# Binder edits against the cytochrome b5 domain of nitrate reductase

The target is the cytochrome b5 heme-binding domain of nitrate reductase [NADPH] from Phytophthora infestans.

Target sequence: LPLIFADEVAKHNSKKSCWFICRDLVYDATPFLDEHPGGATSILLCGGTDCTDEFESIHSTKAWQMLKKYCIGRCS

Starting minibinder sequence: QSVEKTVDVLMKFLMRVTEYDQSDPAVKRAERELLENNGIGYDEAKKWLRKVFANFHEENPDIKVDLLKPEHRELFREFLKREVAEYMQ

The two are predicted to dock like this:
């Protein structure tokens, strides 16, 4: 996995490119915005940031499985 | 601060998140100011609102909420009003 700095992740917080950090991994959630059952706005609230606490508190095993395919790197 | 005022502010915030490019620092600053000028913590609100969206989906599993659709927006607003009323107790 490539290393991605948090400063780079922060640049990706729009509908055109939406990344977030969860458990030190970086996810490109851009294609997930239209697929997320809870709607795009809830994902956009996390854009460009670390959402580990939020994601762990409210997401199911199925949500974690869906997220796996969007991992693009490790945050350092 | 009344429940209705808080709901109006949070809905304005969510519509901005939905409609505006969040990579623009001026957009993010305006969103922070909207919340904080009304006594609402920015980071706390974002965390709490994600839980509200999850709770909405549990109650309405057939709806992928899209706040640009008036029907979804009204339904979500009524749900948010209940969540705010509970939170402010």
């Amino acid at each position: 996995l490539p290393l991605i700095f948090a400063d780079e992740v922060a640049k990706h917080n729009s509908k055109k490119s939406c990344w977030f950090i969860c458990r030190d991994l970086v996810y490109d959630a851009t294609p997930f915005l239209d697929e997320h059952p809870g709607g795009a706005t809830s994902i956009l609230l996390c854009g460009g940031t670390d959402c580990t606490d939020e994601f762990e508190s409210i997401h199911s095993t199925k949500a974690w499985q869906m997220l796996k395919k969007y991992c693009i790197g490790r945050c350092s | 601060q009344s429940v209705e005022k808080t709901v109006d502010v949070l809905m304005k915030f969510l519509m901005r998140v939905t409609e505006y490019d969040q990579s623009d620092p001026a957009v993010k600053r305006a969103e922070r100011e909207l919340l904080e000028n009304n006594g609402i913590g920015y980071d706390e609100a974002k965390k709490w609102l994600r839980k509200v969206f999850a709770n909405f989906h549990e109650e309405n599993p057939d709806i992928k909420v899209d706040l640009l659709k008036p029907e979804h927006r009204e339904l979500f607003r009524e749900f948010l009003k209940r969540e705010v009323a509970e939170y402010m107790q």

All structures and binding effects described here are computed, and confirming them would take experiments.

## The binder loops and the target's Asn13

Per the model, Q22M moves binding sharply upward from the starting design. The binder's Gln22, in the loop after helix 1, rests against the target's Asn13. Methionine keeps that packing and adds a hydrogen bond between the two backbones. Nearby, the binder's Asp21 meets target Ser14 and its Ser23 bonds to the backbone of target Lys11, while its Thr18 loses a backbone hydrogen bond to target Lys15. Glutamine has the same backbone atoms, so the advantage probably lies in how the less polar side chain settles against the target. This variant becomes the running best.

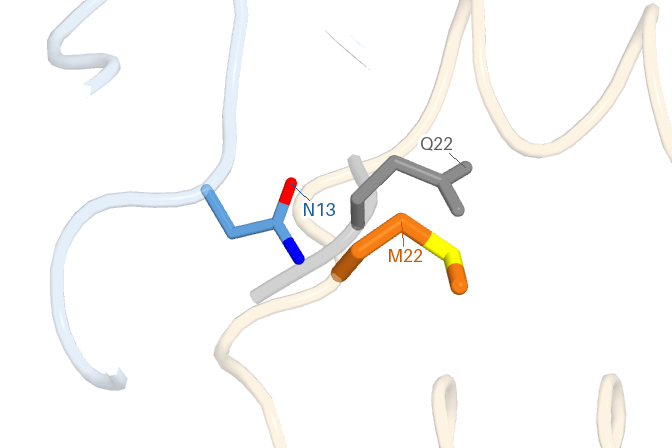
Q22M beside target Asn13, with the old side chain in gray, the new one in orange and the target in blue. Each close-up shows one of several predicted models, with close polar atoms joined by dashes; the discussion ignores those that don't recur across predictions.

Variant K69N behaves in the prediction as a binder equivalent to the running best. Neither lysine nor asparagine at this loop position holds a contact with the target, so the charge seems dispensable. The binder's Lys47 comes to lie against target Glu54, to no evident benefit, and the edit is not kept.

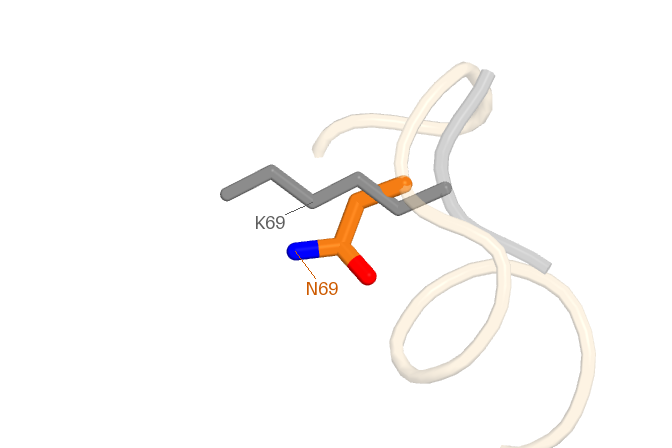
K69N, with no target residue near enough to draw.

The Y42F/K64I variant is expected to bind on par with the running best. Binder position 42, in helix 3, makes no lasting target contact with or without its hydroxyl. The binder's Lys64 reaches from a loop to hydrogen-bond with the backbone of target Asp34 and lie against His36 and Pro37. Isoleucine lacks the amine for that bond and only grazes this stretch. The lysine's contacts appear to be worth little, unless Y42F masks their loss. Neither edit is retained.

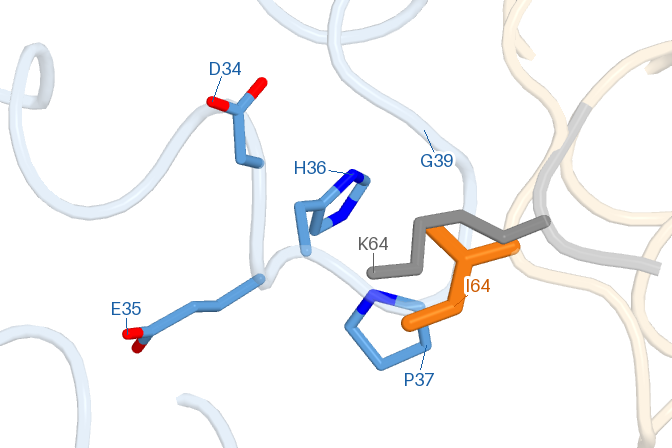
K64I beside target Asp34, Glu35, His36, Pro37 and Gly39.

Modelled binding after F13K/M22E/L68Q falls far below the running best. In helix 1, the binder's Phe13 covers target Leu45, which lysine hardly reaches. The binder's Glu22 gives up both the packing and the backbone bond with target Asn13, and its Gln68 loses leucine's faint touch on target Lys15. A new salt bridge from binder Asp21 to target Lys16 does not rescue the variant. Putting charges in place of two nonpolar contact residues is a likely cause, though the edits cannot be separated, and all are discarded.

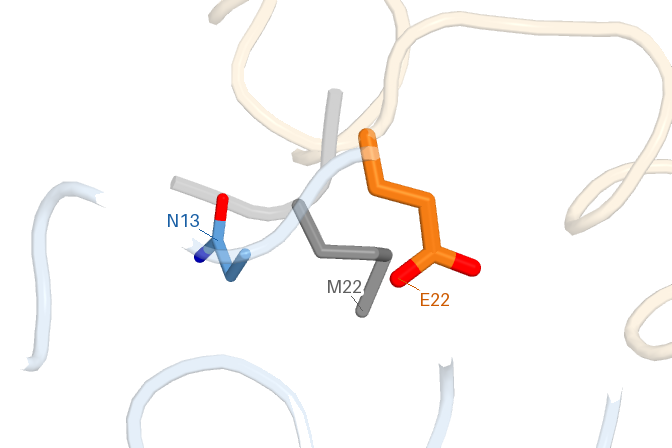
M22E beside target Asn13.

## Helix 3 and the target surface from Pro37 to Ile58

Variant H57I is predicted to be a compromised binder. The binder's His57 lies against target Pro37, whereas isoleucine shifts to Gly38. Some contacts form elsewhere, but the binder's Phe13 and Lys46 both come off target Leu45. A flat, polar ring may fit this target loop better than a branched aliphatic group does, and histidine stays.

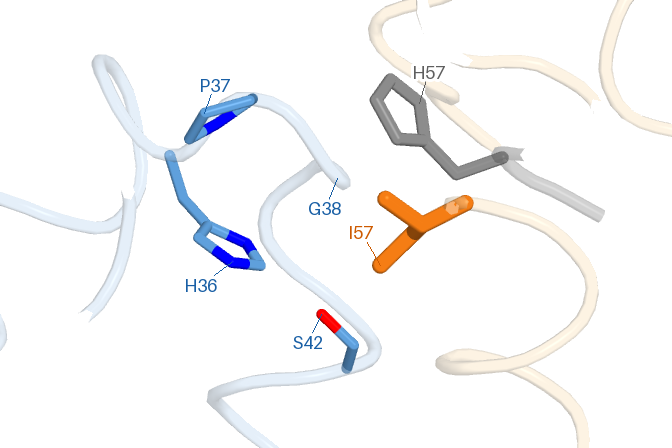
H57I with target His36, Pro37, Gly38 and Ser42.

The K47H/R50M variant is expected to bind more strongly than the running best. Where the binder's Lys47 only brushes target Glu54, histidine hydrogen-bonds to it and packs against both it and Asp53. One turn along, the binder's Arg50 forms a salt bridge with target Glu54 and a hydrogen bond to the Leu45 backbone. Methionine loses these and the contact with target Cys51, but still lies across Leu45, Cys46 and Glu54. The binder's Lys46 also gains a hydrogen bond to target Thr49. Methionine may cover this partly nonpolar patch without the cost of burying a charge, but neither edit can be credited alone. Both enter the running best.

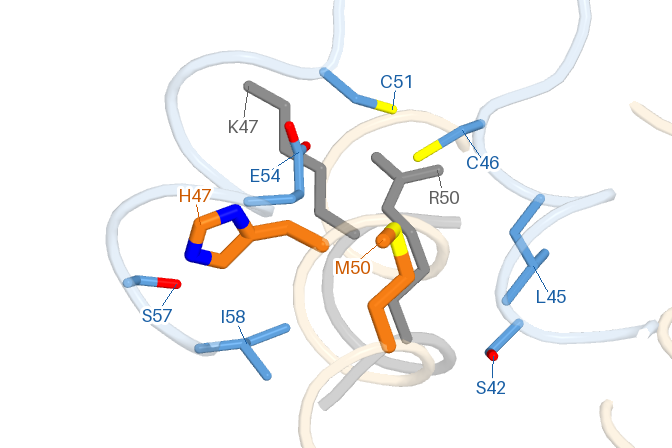
R50M and K47H with target residues including Leu45, Cys46, Cys51 and Glu54.

Per the model, T18Q/K28H/M50L moves binding downward. The binder's Gln18 preserves threonine's hydrogen bond to target Thr41, and position 28 in helix 2 remains at the fringe. Its Leu50 keeps methionine's partners and adds target Ser42. The losses lie elsewhere: binder Phe53 leaves target Leu45, and binder His57 and Lys64 each lose a contact with target Pro37. Branched leucine or the longer glutamine could be altering how the helices sit. The running best stands.

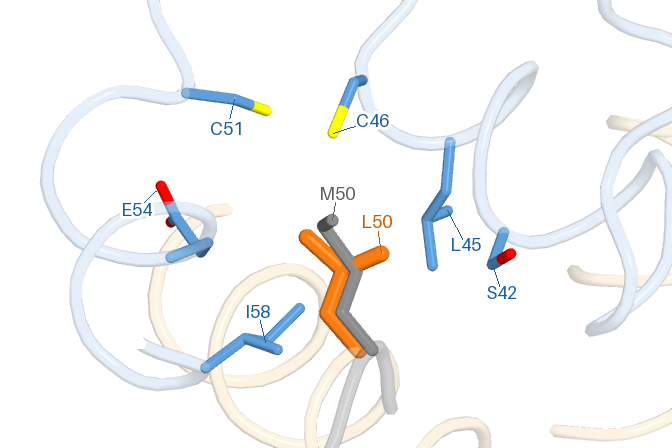
M50L with target Ser42, Leu45, Cys46, Cys51, Glu54 and Ile58.

Variant T18Q/M22T/M50F comes out as a slightly poorer binder in the prediction. The binder's Phe50 spreads to target Ser42, Phe55 and Ile58 but leaves Leu45. Its Thr22 loses methionine's hold on target Asn13, while its Gln18 keeps the bond to target Thr41 and adds a backbone bond to Lys15. The broader aromatic contact may partly offset a looser loop, though that balance is not isolated. None of these edits is carried forward.

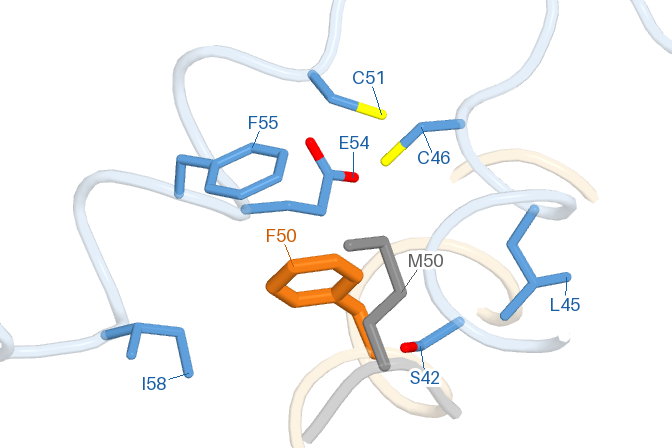
M50F with target residues including Ser42, Leu45, Phe55 and Ile58.

The Y20L/E31A/H47K variant is predicted to show stronger binding than the running best. Binder loop position 20 skims target Asn13 and Ser14 as either tyrosine or leucine, and position 31 in helix 2 has no stable target contact before or after. Restoring the binder's Lys47 keeps packing against target Glu54 but gives up histidine's hydrogen bond and its contact with Asp53. The contacts do not explain the gain. Alanine favors helices, so an effect on the binder's own fold is possible. All three edits pass into the running best.

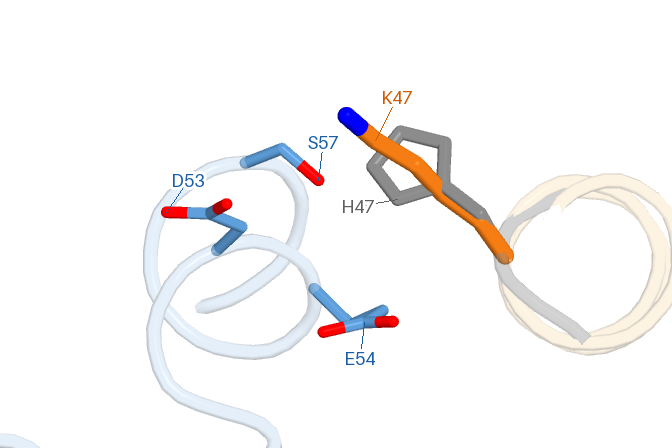
H47K beside target Asp53, Glu54 and Ser57.

Computed binding after K51I moves neither up nor down. The binder's Lys51 lies against target Ile58, probably through its long aliphatic stem, and the shorter isoleucine scarcely reaches it. Binder Ala54 picks up contact with the same residue, which may compensate. Extra hydrophobicity brings no evident benefit here, and lysine stays.

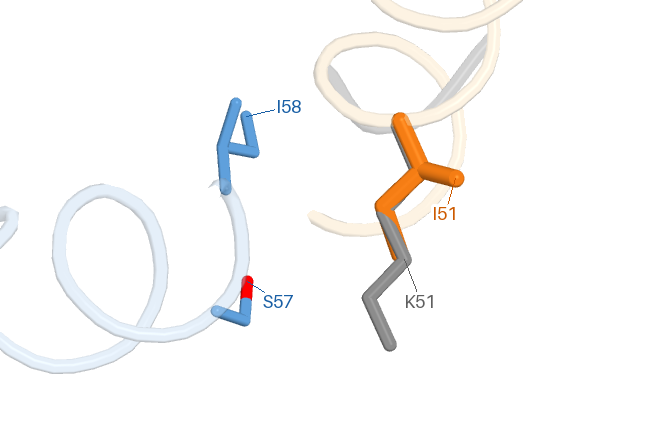
K51I beside target Ser57 and Ile58.

## The target's Leu45 patch and the surrounding rim

Variant V17M behaves as a weaker binder in the model. Both side chains reach from helix 1 to target Leu44 and Leu45. Elsewhere, binder Lys46 trades its hydrogen bond to target Thr49 for one to the Leu45 backbone, and binder Ser23 stops packing against target Asn13. Since methionine finds no new partner, compact valine may already fill the available space. The edit is dropped.

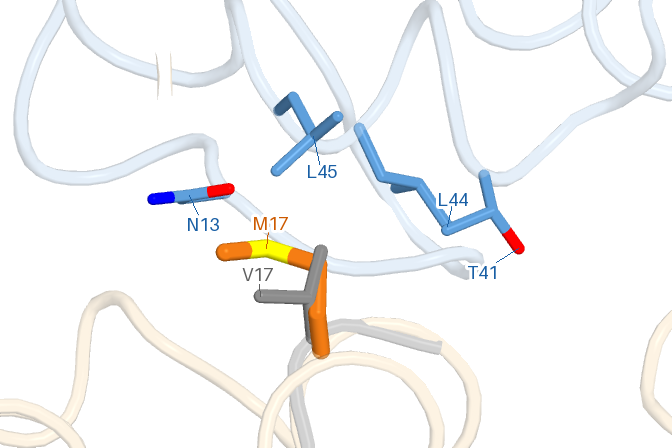
V17M with target Asn13, Thr41, Leu44 and Leu45.

The D43N/K64I variant is expected to match the running best. Binder position 43, in helix 3, has no lasting target contact as either acid or amide. The binder's Ile64 again forfeits the bond to target Asp34 and the packing against His36 and Pro37. Seeing this result with a different companion edit strengthens the inference that the lysine is optional. The running best is unchanged.

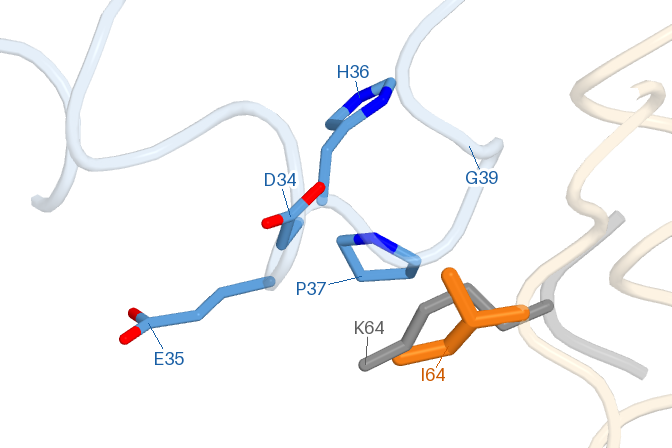
K64I along the target stretch of Asp34, Glu35, His36, Pro37 and Gly39.

Per the model, binding after M22Q/K69N/R82K drops below the running best. Binder positions 69 and 82, the latter in helix 4, stay clear of the target. The binder's Gln22 retains both the packing and the backbone bond with target Asn13, so that bond does not require methionine. Its neighbor Ser23, however, loses its bond to target Lys11 and its packing against Asn13. Given the earlier single edits at 22 and 69, removing methionine is the likeliest cause, although R82K has no separate test. These edits are set aside.

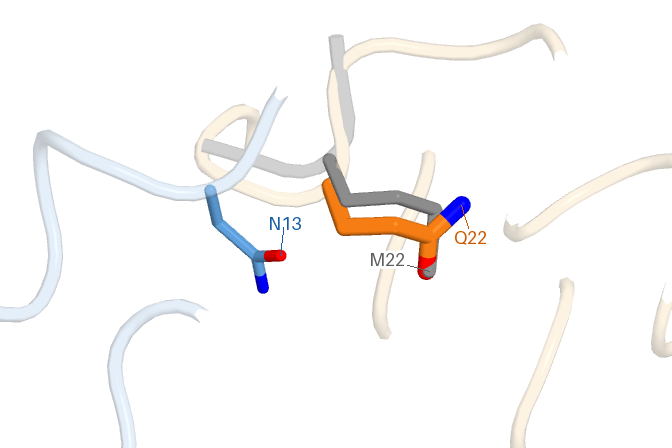
M22Q beside target Asn13.

Variant M50R is modelled as equivalent to the running best. The binder's arginine recovers its salt bridge to target Glu54, its bond to the Leu45 backbone and its contact with Cys51, while losing methionine's contact with Ile58. Binder Lys46 and Lys47 also let go of target Thr49 and Glu54, respectively. Either long, flexible side chain seems to serve, which cautions against crediting methionine alone for the K47H/R50M gain. Methionine remains in place.

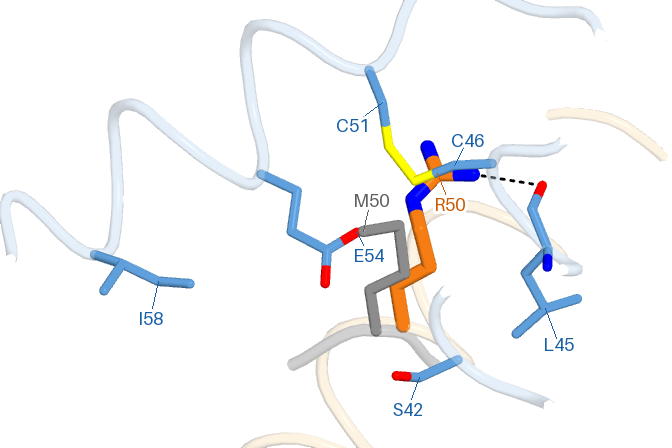
M50R with target Ser42, Leu45, Cys46, Cys51, Glu54 and Ile58.

The A31M variant is predicted to bind more weakly than the running best. Neither residue at this helix 2 position engages the target, yet binder Ser23 loses its packing against target Asn13, and binder Leu67 comes away from target Thr41. The larger side chain may disturb the binder's own packing and so shift its loops, though no direct contact accounts for the result. Alanine is kept.

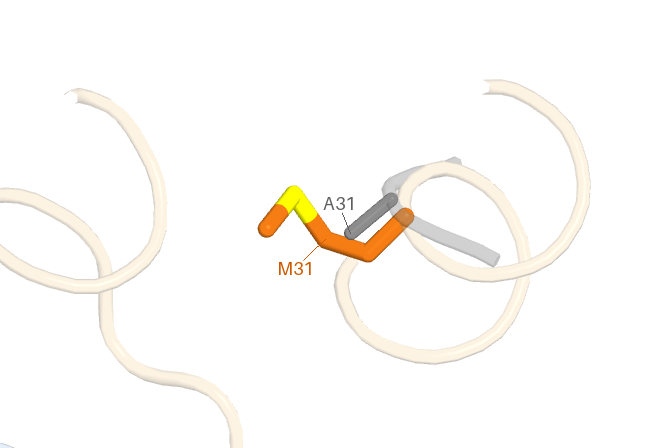
A31M, with no target residue close enough to show.

Predicted binding after V65P holds level with the running best. The binder's Val65 only skirts target Gly38, Gly39 and Ala40, whereas proline settles against the two glycines. Binder Leu14 gains contact with target Thr41, but binder His57 loses both its hydrogen bond and its packing with target Pro37. The gains and losses plausibly cancel, and the edit is not adopted.

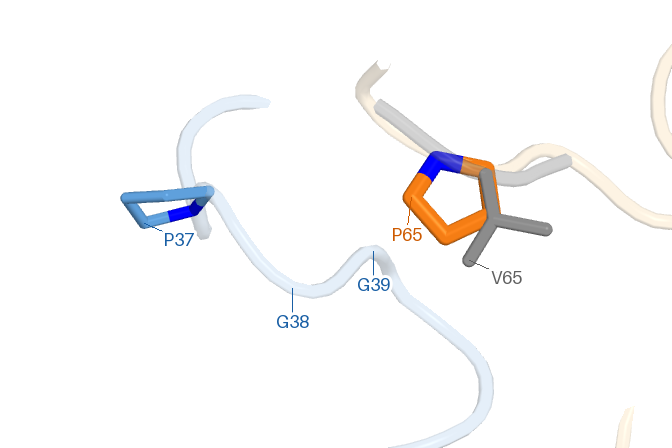
V65P beside target Pro37, Gly38 and Gly39.

Variant T18Q/L49Y/V65T behaves in the prediction as a severely compromised binder. The binder's Gln18 still bonds to target Thr41, and its Thr65 remains peripheral. In helix 3, its Tyr49 presses against target Leu45, which leucine only grazes, while binder Phe13 and Lys46 lose that same partner. Binder His57 also loses its bond to target Pro37. The bulky tyrosine may crowd its neighbors off the patch, but the other edits could contribute, and none is kept.

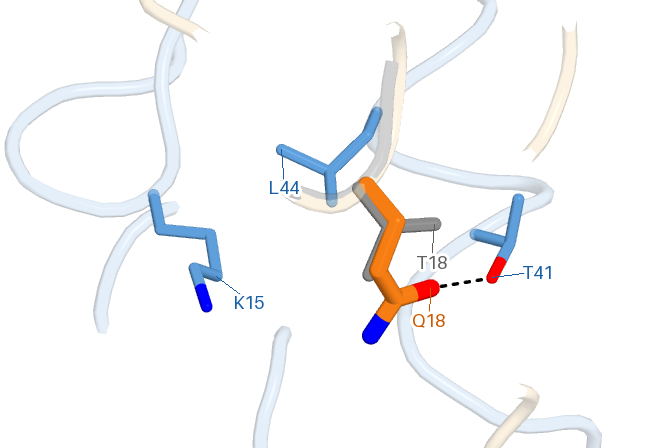
T18Q with target Lys15, Thr41 and Leu44.

## The interface as a whole

The best design overall is the one reached with Y20L/E31A/H47K. It differs from the start by Y20L/Q22M/E31A/R50M, since position 47 has returned to lysine. Its predicted binding is far better than that of the starting design, and its interface is modelled with confidence.

Final sequence: QSVEKTVDVLMKFLMRVTELDMSDPAVKRAARELLENNGIGYDEAKKWLMKVFANFHEENPDIKVDLLKPEHRELFREFLKREVAEYMQ

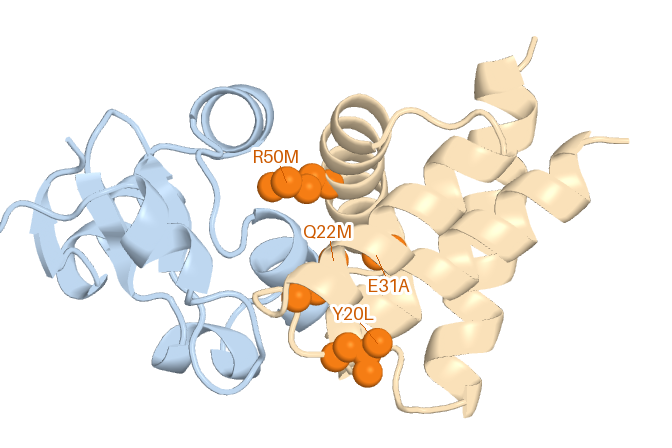
The final complex, with the target in pale blue, the binder in pale orange and the side chains that differ from the start as orange spheres.

The predictions favor a close-fitting, largely nonpolar cover for target Leu45, supplied by the binder's Phe13, Leu14, Val17, Met50 and Phe53 together with Lys46. Binder position 17 does better with compact valine than with methionine, while position 50 accepts a long, flexible chain, either methionine or arginine. Variants that put a charge at 13 or a bulky ring at 49 fare much worse, though always alongside other edits.

On the flanks, the clearest preferences are the binder's Met22 against target Asn13 and its His57 against target Pro37. Every variant with a polar replacement at 22 loses ground, as does isoleucine at 57. Threonine is the safer choice at binder position 18, facing target Thr41, since glutamine appears only in combinations predicted to be weaker. Binder positions 51, 64, 65 and 69 tolerate the replacements tried without gaining from them. Away from the target, position 31 favors small alanine over methionine, which suggests that the residues supporting the binder's shape deserve as much care as those making contact.